The target was SdhE, an FAD assembly factor from Paracoccaceae.

Target sequence: MDSVFATGVAAAAPEASDRLKRLRLRCWRRGTREMDLILGPYADGPLGELDPDALDEFERLIEAEDQDLYRWVSAQAAPPPDLAPAVLRIRAHLGVG

Starting nanobody, numbered sequentially along the chain: QVQLQESGGGLVQAGSSLRLACAATGSISSMNSVGWYRQAPGKQRGMVAIILKGGIPLYADSVKGRFTISRDNAKNTVYLQMNSLKPEDTATYYCHAATATYTGGSVTINPYWGQGTQVTVSS

This is the structural model for those sequences.
């Protein structure tokens, strides 16, 4: 509740702030330790900096199953073309080439 | 500039173990990731194991349960313990470290690569 809320919430209108809060919950509550710890920190930092189109892409991306997400973000498989920009942003955040 | 130097590669029989080390001249604790990639002849370079800035390890599916990545921040060194080696693990293994910068949907990656160390696993 403390330091985490400052970066993602303070910059946005109320509806956008609520969207980010919901997305952060979805990211931290994926159900596997690896995916929680990949998506959670991303949602707490870079996610709040995305423009609306990039945020829409991300929201579509996290509908995917964790096995697919893991393989995509760790560069073990190519994502679908329409999700590739969102995956590449996460790979960049992780430092995965 | 970060410089990375790998050591520990070699020729071993299937089922054997090897431990790779990657010594860095800069602080690896400040990097978004640090770890190991590999490239076999005729294949694209792929992630093997990395440690994310928060200390979280990621592994390729093909090495989970057999390889363990670790780091010693005081020594600026990253290790890859490779157990139960298979011929398909044969590759040049590269140490890699990276930073990333975000600005409103834009991203910049600043990678650092070692020279590579050969691991050859015979059957």
């Amino acid at each position: 509740m403390d330091s985490v809320f400052a970066t993602g919430v303070a910059a946005a209108a109320p509806e956008a702030s609520d969207r980010l809060k919901r997305l952060r919950l979805r990211c931290w509550r994926r159900g596997t330790r690896e995916m929680d710890l990949i998506l959670g920190p991303y949602a707490d930092g870079p996610l709040g900096e995305l423009d609306p189109d990039a945020l829409d892409e991300f929201e579509r991306l996290i509908e995917a199953e964790d096995q697919d997400l893991y393989r995509w973000v760790s560069a073990q498989a190519a994502p679908p073309p329409d999700l590739a920009p969102a995956v590449l942003r996460i790979r960049a955040h992780l430092g995965v080439g | 500039q970060v410089q990375l130097q790998e050591s520990g590669g070699g020729l071993v029989q299937a089922g054997s173990s090897l431990r790779l080390a990657c010594a860095a001249t800069g602080s690896i604790s400040s990097m978004n990731s640090v770890g190991w990639y590999r490239q076999a002849p005729g294949k694209q370079r792929g992630m093997v194991a990395i440690i994310l800035k928060g200390g979280i390890p990621l592994y390729a599916d093909s090495v989970k349960g057999r390889f363990t990545i670790s780091r010693d921040n005081a020594k600026n060194t990253v290790y890859l313990q490779m157990n139960s080696l298979k011929p398909e693990d044969t590759a040049t293994y590269y140490c890699h470290a990276a930073t990333a910068t975000y600005t409103g949907g834009s991203v910049t990656i600043n990678p650092y690569w070692g020279q590579g160390t050969q691991v050859t696993v015979s059957s």

Every structure and outcome here came from computational prediction, and none was measured in an assay.

Applied to the starting design, the binder substitution Ser33 to Phe was predicted to disfavor binding. This CDR1 serine had hydrogen-bonded to the backbone of target Leu94 and Gly95 and lain against Gly95. The variant could not be placed reliably, perhaps because a bulky ring without a hydroxyl suited that close backbone approach poorly.

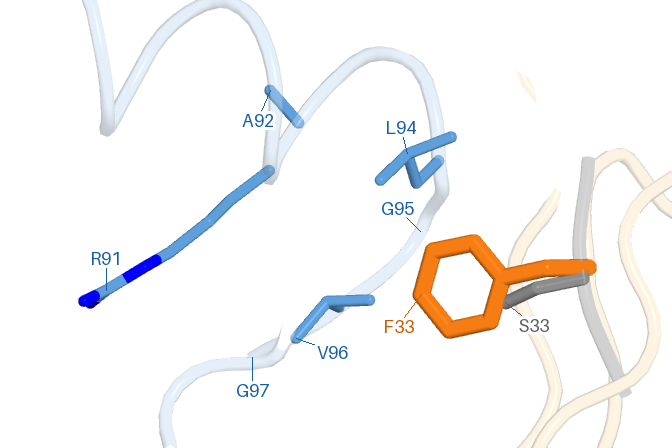
Ser33 to Phe overlaid on the earlier pose near target Leu94 and Gly95, with the old side chain gray, the new one orange and target residues blue. The close-ups each come from a single predicted structure, whose polar contacts are dashed; the discussion ignores those that don't recur across predictions.

The Met31 to Phe variant was expected to bind about as tightly as the starting design. Neither side chain at this CDR1 position made steady contact with SdhE, so the start remained the running best.

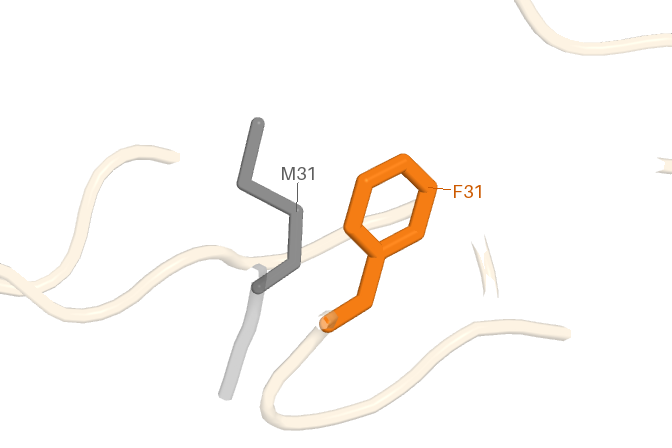
Met31 to Phe, with no target residue close enough to draw.

For Tyr102 to Ile in CDR3, the computed verdict was impairment. The tyrosine had rested against target Pro46 and His93, whereas the variant had no dependable pose. A shorter, branched side chain probably could not replace a flat ring against those two cyclic residues.

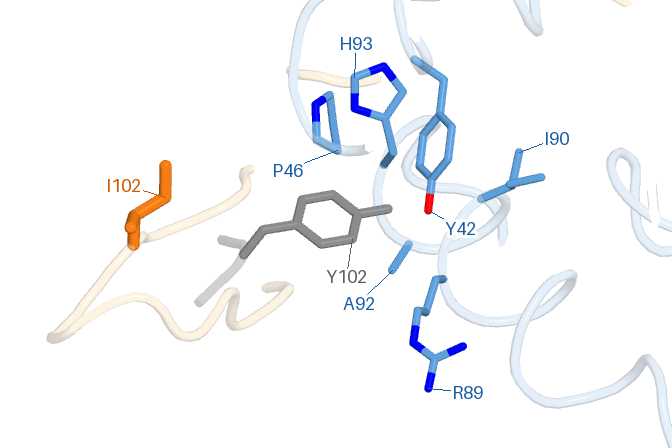
Tyr102 to Ile overlaid on the earlier pose near target Pro46 and His93.

With Ala98 to Asn, also in CDR3, the nanobody was predicted to bind worse. The alanine methyl had sat against target Gly95, where a larger, polar amide may have lacked room. The variant's placement was too uncertain to confirm that.

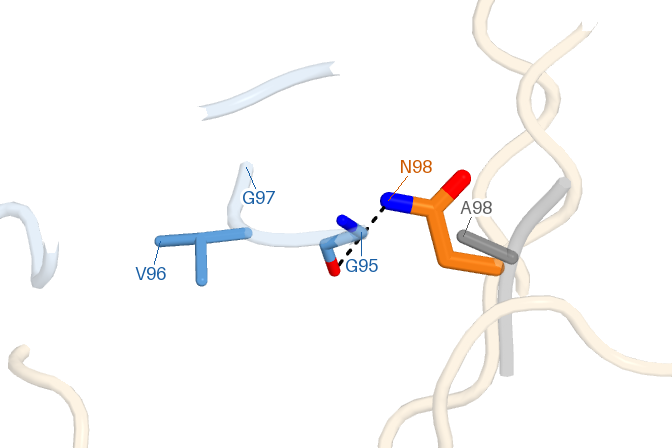
Ala98 to Asn beside target Gly95, Val96 and Gly97.

With Tyr102 to Leu, modeled binding was poorer. As with isoleucine, the tyrosine's fit against target Pro46 and His93 gave way to an uncertain pose. Together, the two variants suggested that hydrophobicity alone was insufficient here.

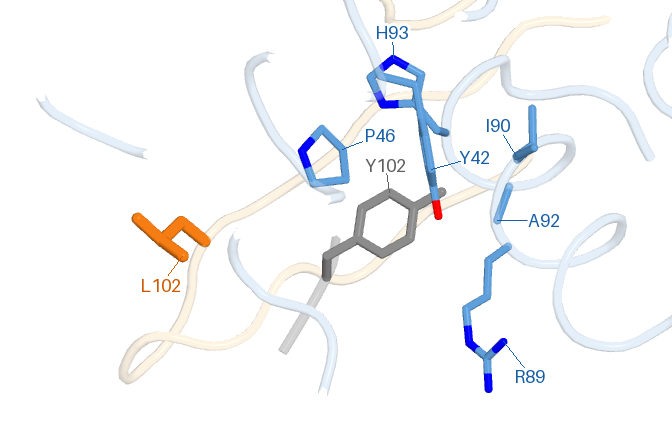
Tyr102 to Leu overlaid on the earlier pose near target Pro46 and His93.

Gly105 to Tyr in CDR3 was modeled next, and it appeared to enhance binding greatly. The glycine had only grazed target Glu49. The tyrosine lay against Glu49, Leu50, Asp51 and Arg89 and hydrogen-bonded to Asp51, plausibly because a ring with a polar tip suited this largely charged patch. Elsewhere, binder Ile109 gained contact with target Gly95 and Val96, while binder Ser33 lost its bond to target Leu94. This variant became the running best.

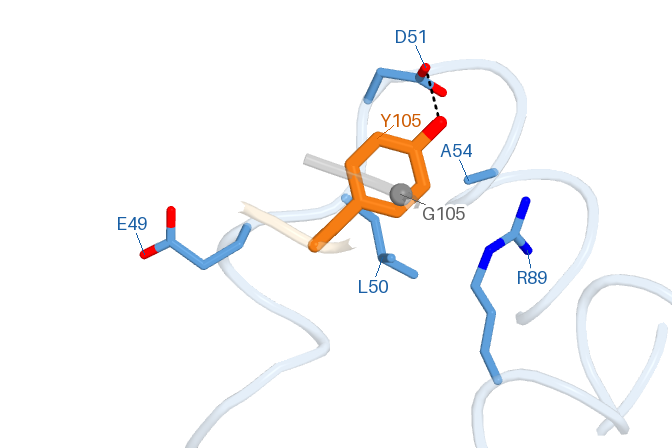
Gly105 to Tyr among target Glu49, Leu50, Asp51, Ala54 and Arg89.

Applied to that running best, Leu52 to Phe in CDR2 strongly disfavored predicted binding. The leucine had packed against target Leu94, but no trustworthy arrangement emerged with phenylalanine. The site seemed unable to accommodate a rigid ring, hydrophobic though it was.

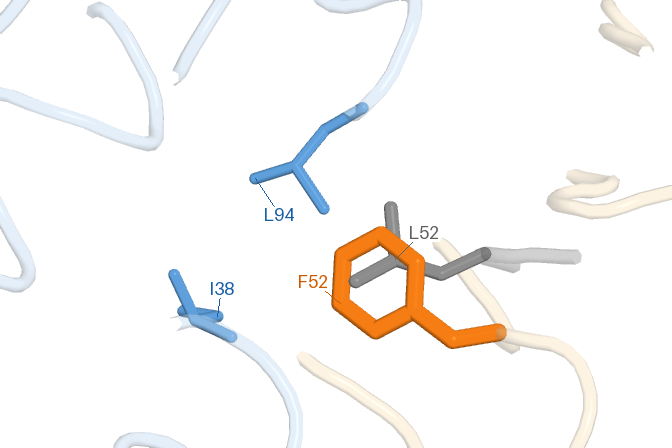
Leu52 to Phe beside target Ile38 and Leu94.

The Leu52 to Ile variant was expected to bind more tightly than the running best. Isoleucine kept the contact with target Leu94, while nearby binder Ile56 picked up target Arg33 and Glu34, and binder Met47 left target Ser74. Since leucine and isoleucine are the same size, the different branching may have let CDR2 settle better against the target helix. The substitution was carried forward.

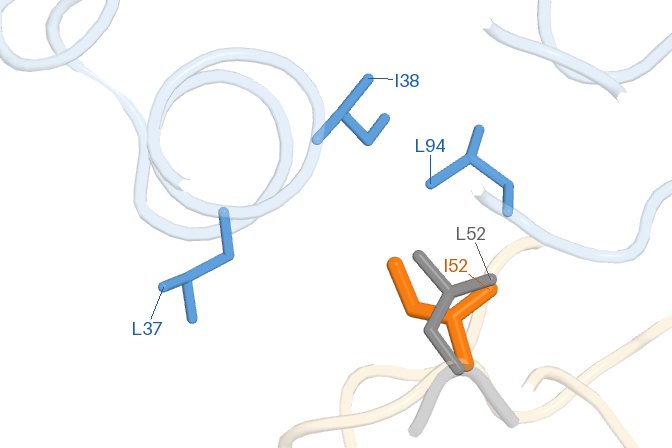
Leu52 to Ile beside target Leu37, Ile38 and Leu94.

For Ile56 to Phe, the predicted verdict was severe impairment. This CDR2 isoleucine had touched target Arg33, Glu34 and Leu37, and the ring lost Glu34. Binder Met47 regained target Ser74, but binder Tyr59 lost its backbone hydrogen bond to Gln76, Tyr105 left Arg89, and Ile109 left Gly95. Such scattered losses suggested that the extra bulk had shifted the whole nanobody.

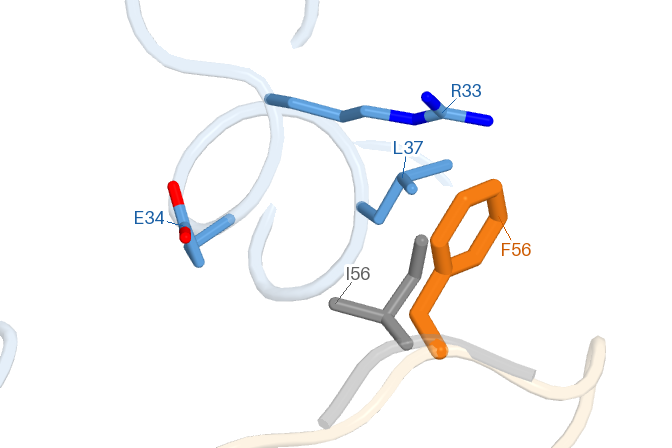
Ile56 to Phe against target Arg33, Glu34 and Leu37.

With Ala98 to Gly, the nanobody was predicted to bind about equally well. Without the methyl, the position only brushed target Gly95. Binder Met47 and Ala100 gained contact with target Ser74 and His93 respectively, while binder Ile56 lost Arg33 and Glu34 and Tyr59 lost its bond to Gln76. Alongside the asparagine result, this implied that staying small mattered more than the methyl itself. The running best kept its alanine.

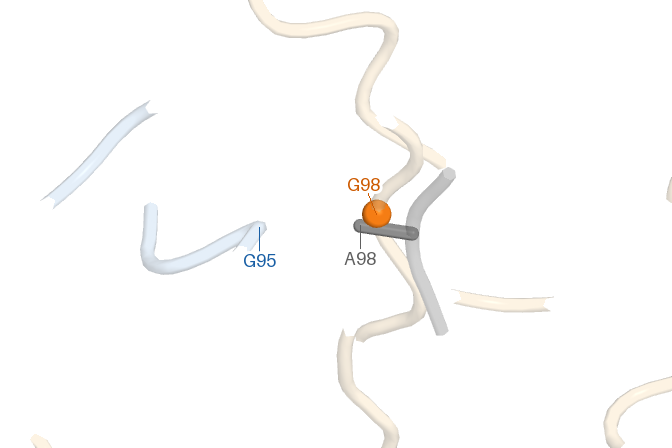
Ala98 to Gly beside target Gly95.

With Ile109 to Met in CDR3, computed binding was better. The isoleucine had covered target Gly95 and Val96, and methionine kept both while also reaching Ala92 and Gly97. Its longer, flexible side chain probably followed this stretch of mostly small residues more closely. The variant became the running best.

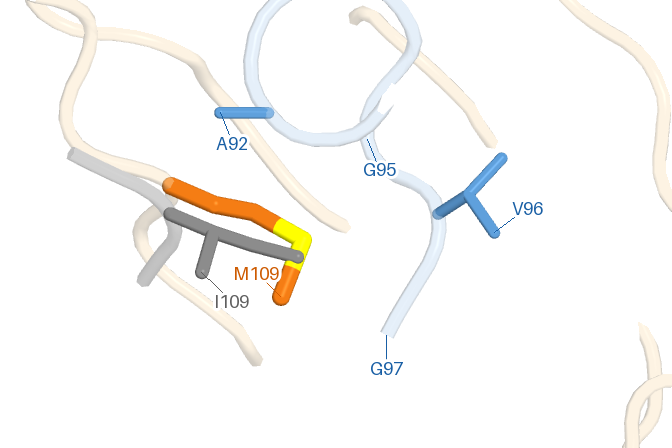
Ile109 to Met along target Ala92, Gly95, Val96 and Gly97.

Ser33 to Gly appeared to impair binding in the model. The serine had packed against target Gly95 and hydrogen-bonded to its backbone, whereas glycine made a main-chain bond to Leu94 instead. Binder Met47 and Ile50 gained target Ser74 and Val96 respectively, but binder Ile56 lost Arg33 and Glu34, and Tyr105 lost its bond to Asp51. With phenylalanine also disfavored, the position seemed to prefer a small side chain able to hydrogen-bond.

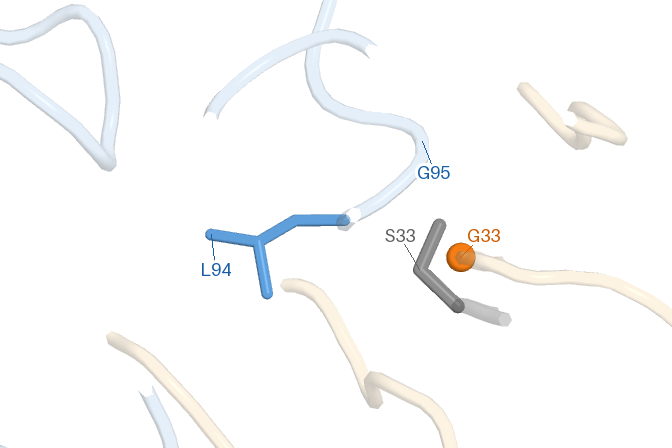
Ser33 to Gly beside target Leu94 and Gly95.

Applied to the running best, Ile52 to Tyr was predicted to disfavor binding heavily. By then the isoleucine was nestled against target Leu37, Ile38 and Leu94, while the tyrosine variant could not be positioned with confidence. This echoed phenylalanine and pointed to a hydrophobic site too snug for aromatics.

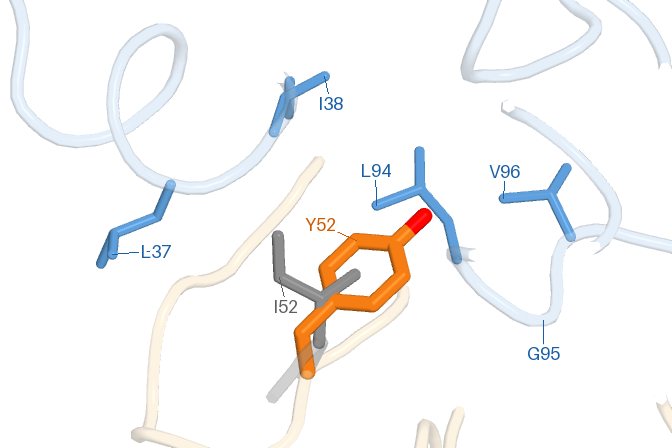
Ile52 to Tyr overlaid on the earlier pose near target Leu37, Ile38 and Leu94.

The Leu58 to Tyr variant was expected to bind far more weakly than the running best. This CDR2 leucine had fitted against target Glu34, Ile38 and Tyr70, and no reliable complex was found with tyrosine. The larger side chain may have been too much for the space between them.

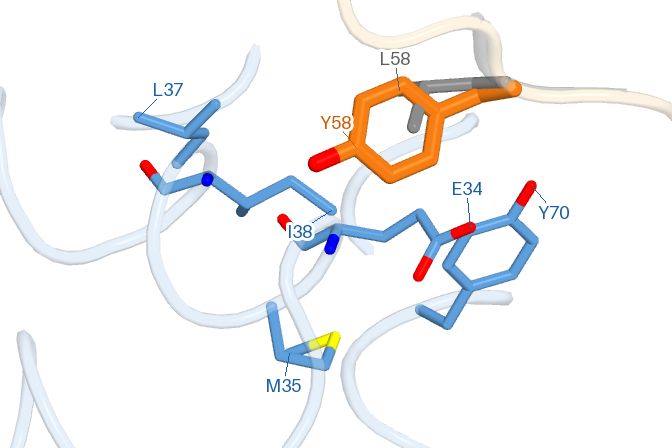
Leu58 to Tyr overlaid on the earlier pose near target Glu34, Ile38 and Tyr70.

For His96 to Leu, at the base of CDR3, the modeled verdict was impairment. The histidine had lightly touched target Gly95 and Gly97, and leucine kept only the slight contact with Gly95. Binder Tyr37 also stopped packing against target Gly97. Histidine may have helped support that framework contact, though such faint interactions did not fully explain the result.

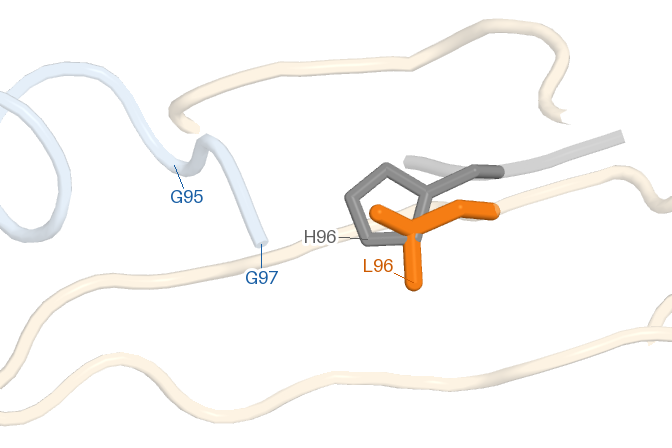
Binder His96 to Leu near target Gly95 and Gly97.

With Leu58 to Val, the nanobody was predicted to bind much worse. Valine still touched target Ile38 and Tyr70 but no longer reached Glu34. Binder Ile56 also lost target Arg33 and Glu34, and binder Tyr37 lost its packing on Gly97. Since both larger and smaller replacements fared badly, leucine's length and shape seemed closely matched to the site.

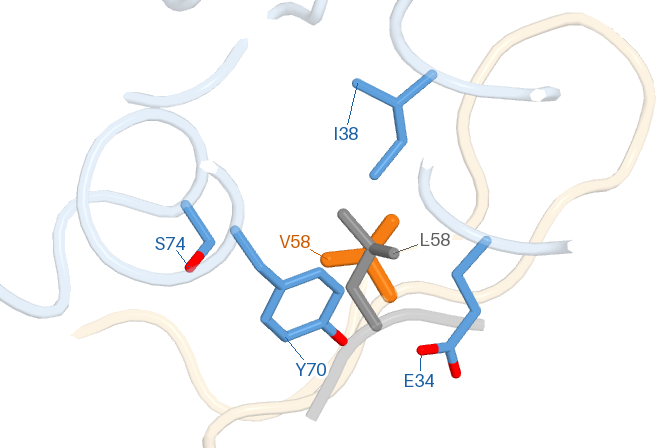
Leu58 to Val near target Glu34, Ile38 and Tyr70.

With Tyr105 to His, predicted binding was comparable. Histidine kept the contact with target Glu49 but gave up Leu50, Arg89 and the hydrogen bond to Asp51. The contacts did not explain why that cost so little, but the result cautioned against crediting tyrosine's earlier gain to its hydrogen bond. The running best retained tyrosine.

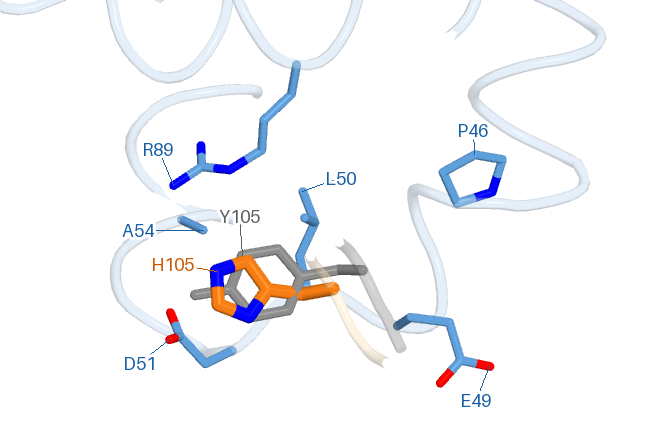
Tyr105 to His near target Glu49, Leu50, Asp51 and Arg89.

The best design overall carried Leu52 to Ile, Gly105 to Tyr and Ile109 to Met. It was predicted to bind far better than the start, with a confidently modeled interface.

Final sequence: QVQLQESGGGLVQAGSSLRLACAATGSISSMNSVGWYRQAPGKQRGMVAIIIKGGIPLYADSVKGRFTISRDNAKNTVYLQMNSLKPEDTATYYCHAATATYTGYSVTMNPYWGQGTQVTVSS

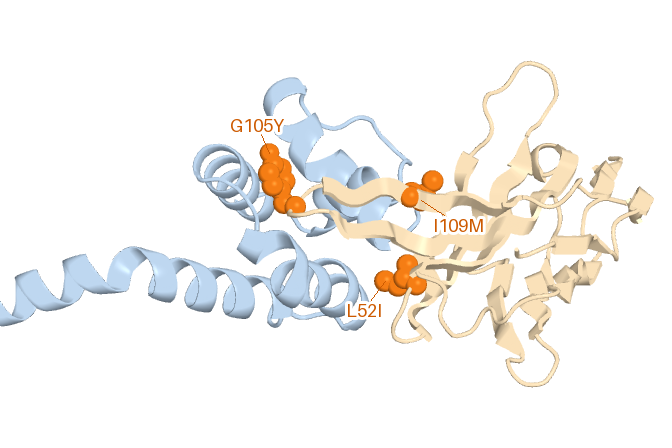
The final complex, with the target pale blue, the binder pale orange and side chains that differ from the start as orange spheres.

Against SdhE, the predictions favored closely fitting aliphatic side chains in CDR2: Ile52 against target Leu37, Ile38 and Leu94, Ile56 against Arg33, Glu34 and Leu37, and Leu58 against Glu34, Ile38 and Tyr70. Along the target's C-terminal stretch, they favored serine at binder position 33, alanine or glycine at 98, histidine over leucine at 96, and a flexible methionine at 109. Rings were preferred at two CDR3 positions, with Tyr102 on target Pro46 and His93, and tyrosine or histidine at 105 beside target Glu49.

The final model also held hydrogen bonds from binder Asn32 and Tyr37 to the target backbone, and a salt bridge from binder Asp61 to target Arg71, although those positions were never varied. The substitutions to avoid, according to the predictions, were aromatics at 52, 56 or 58, shortening Leu58, enlarging Ala98, replacing Ser33 with glycine or a bulky ring, and trading Tyr102 for an aliphatic residue.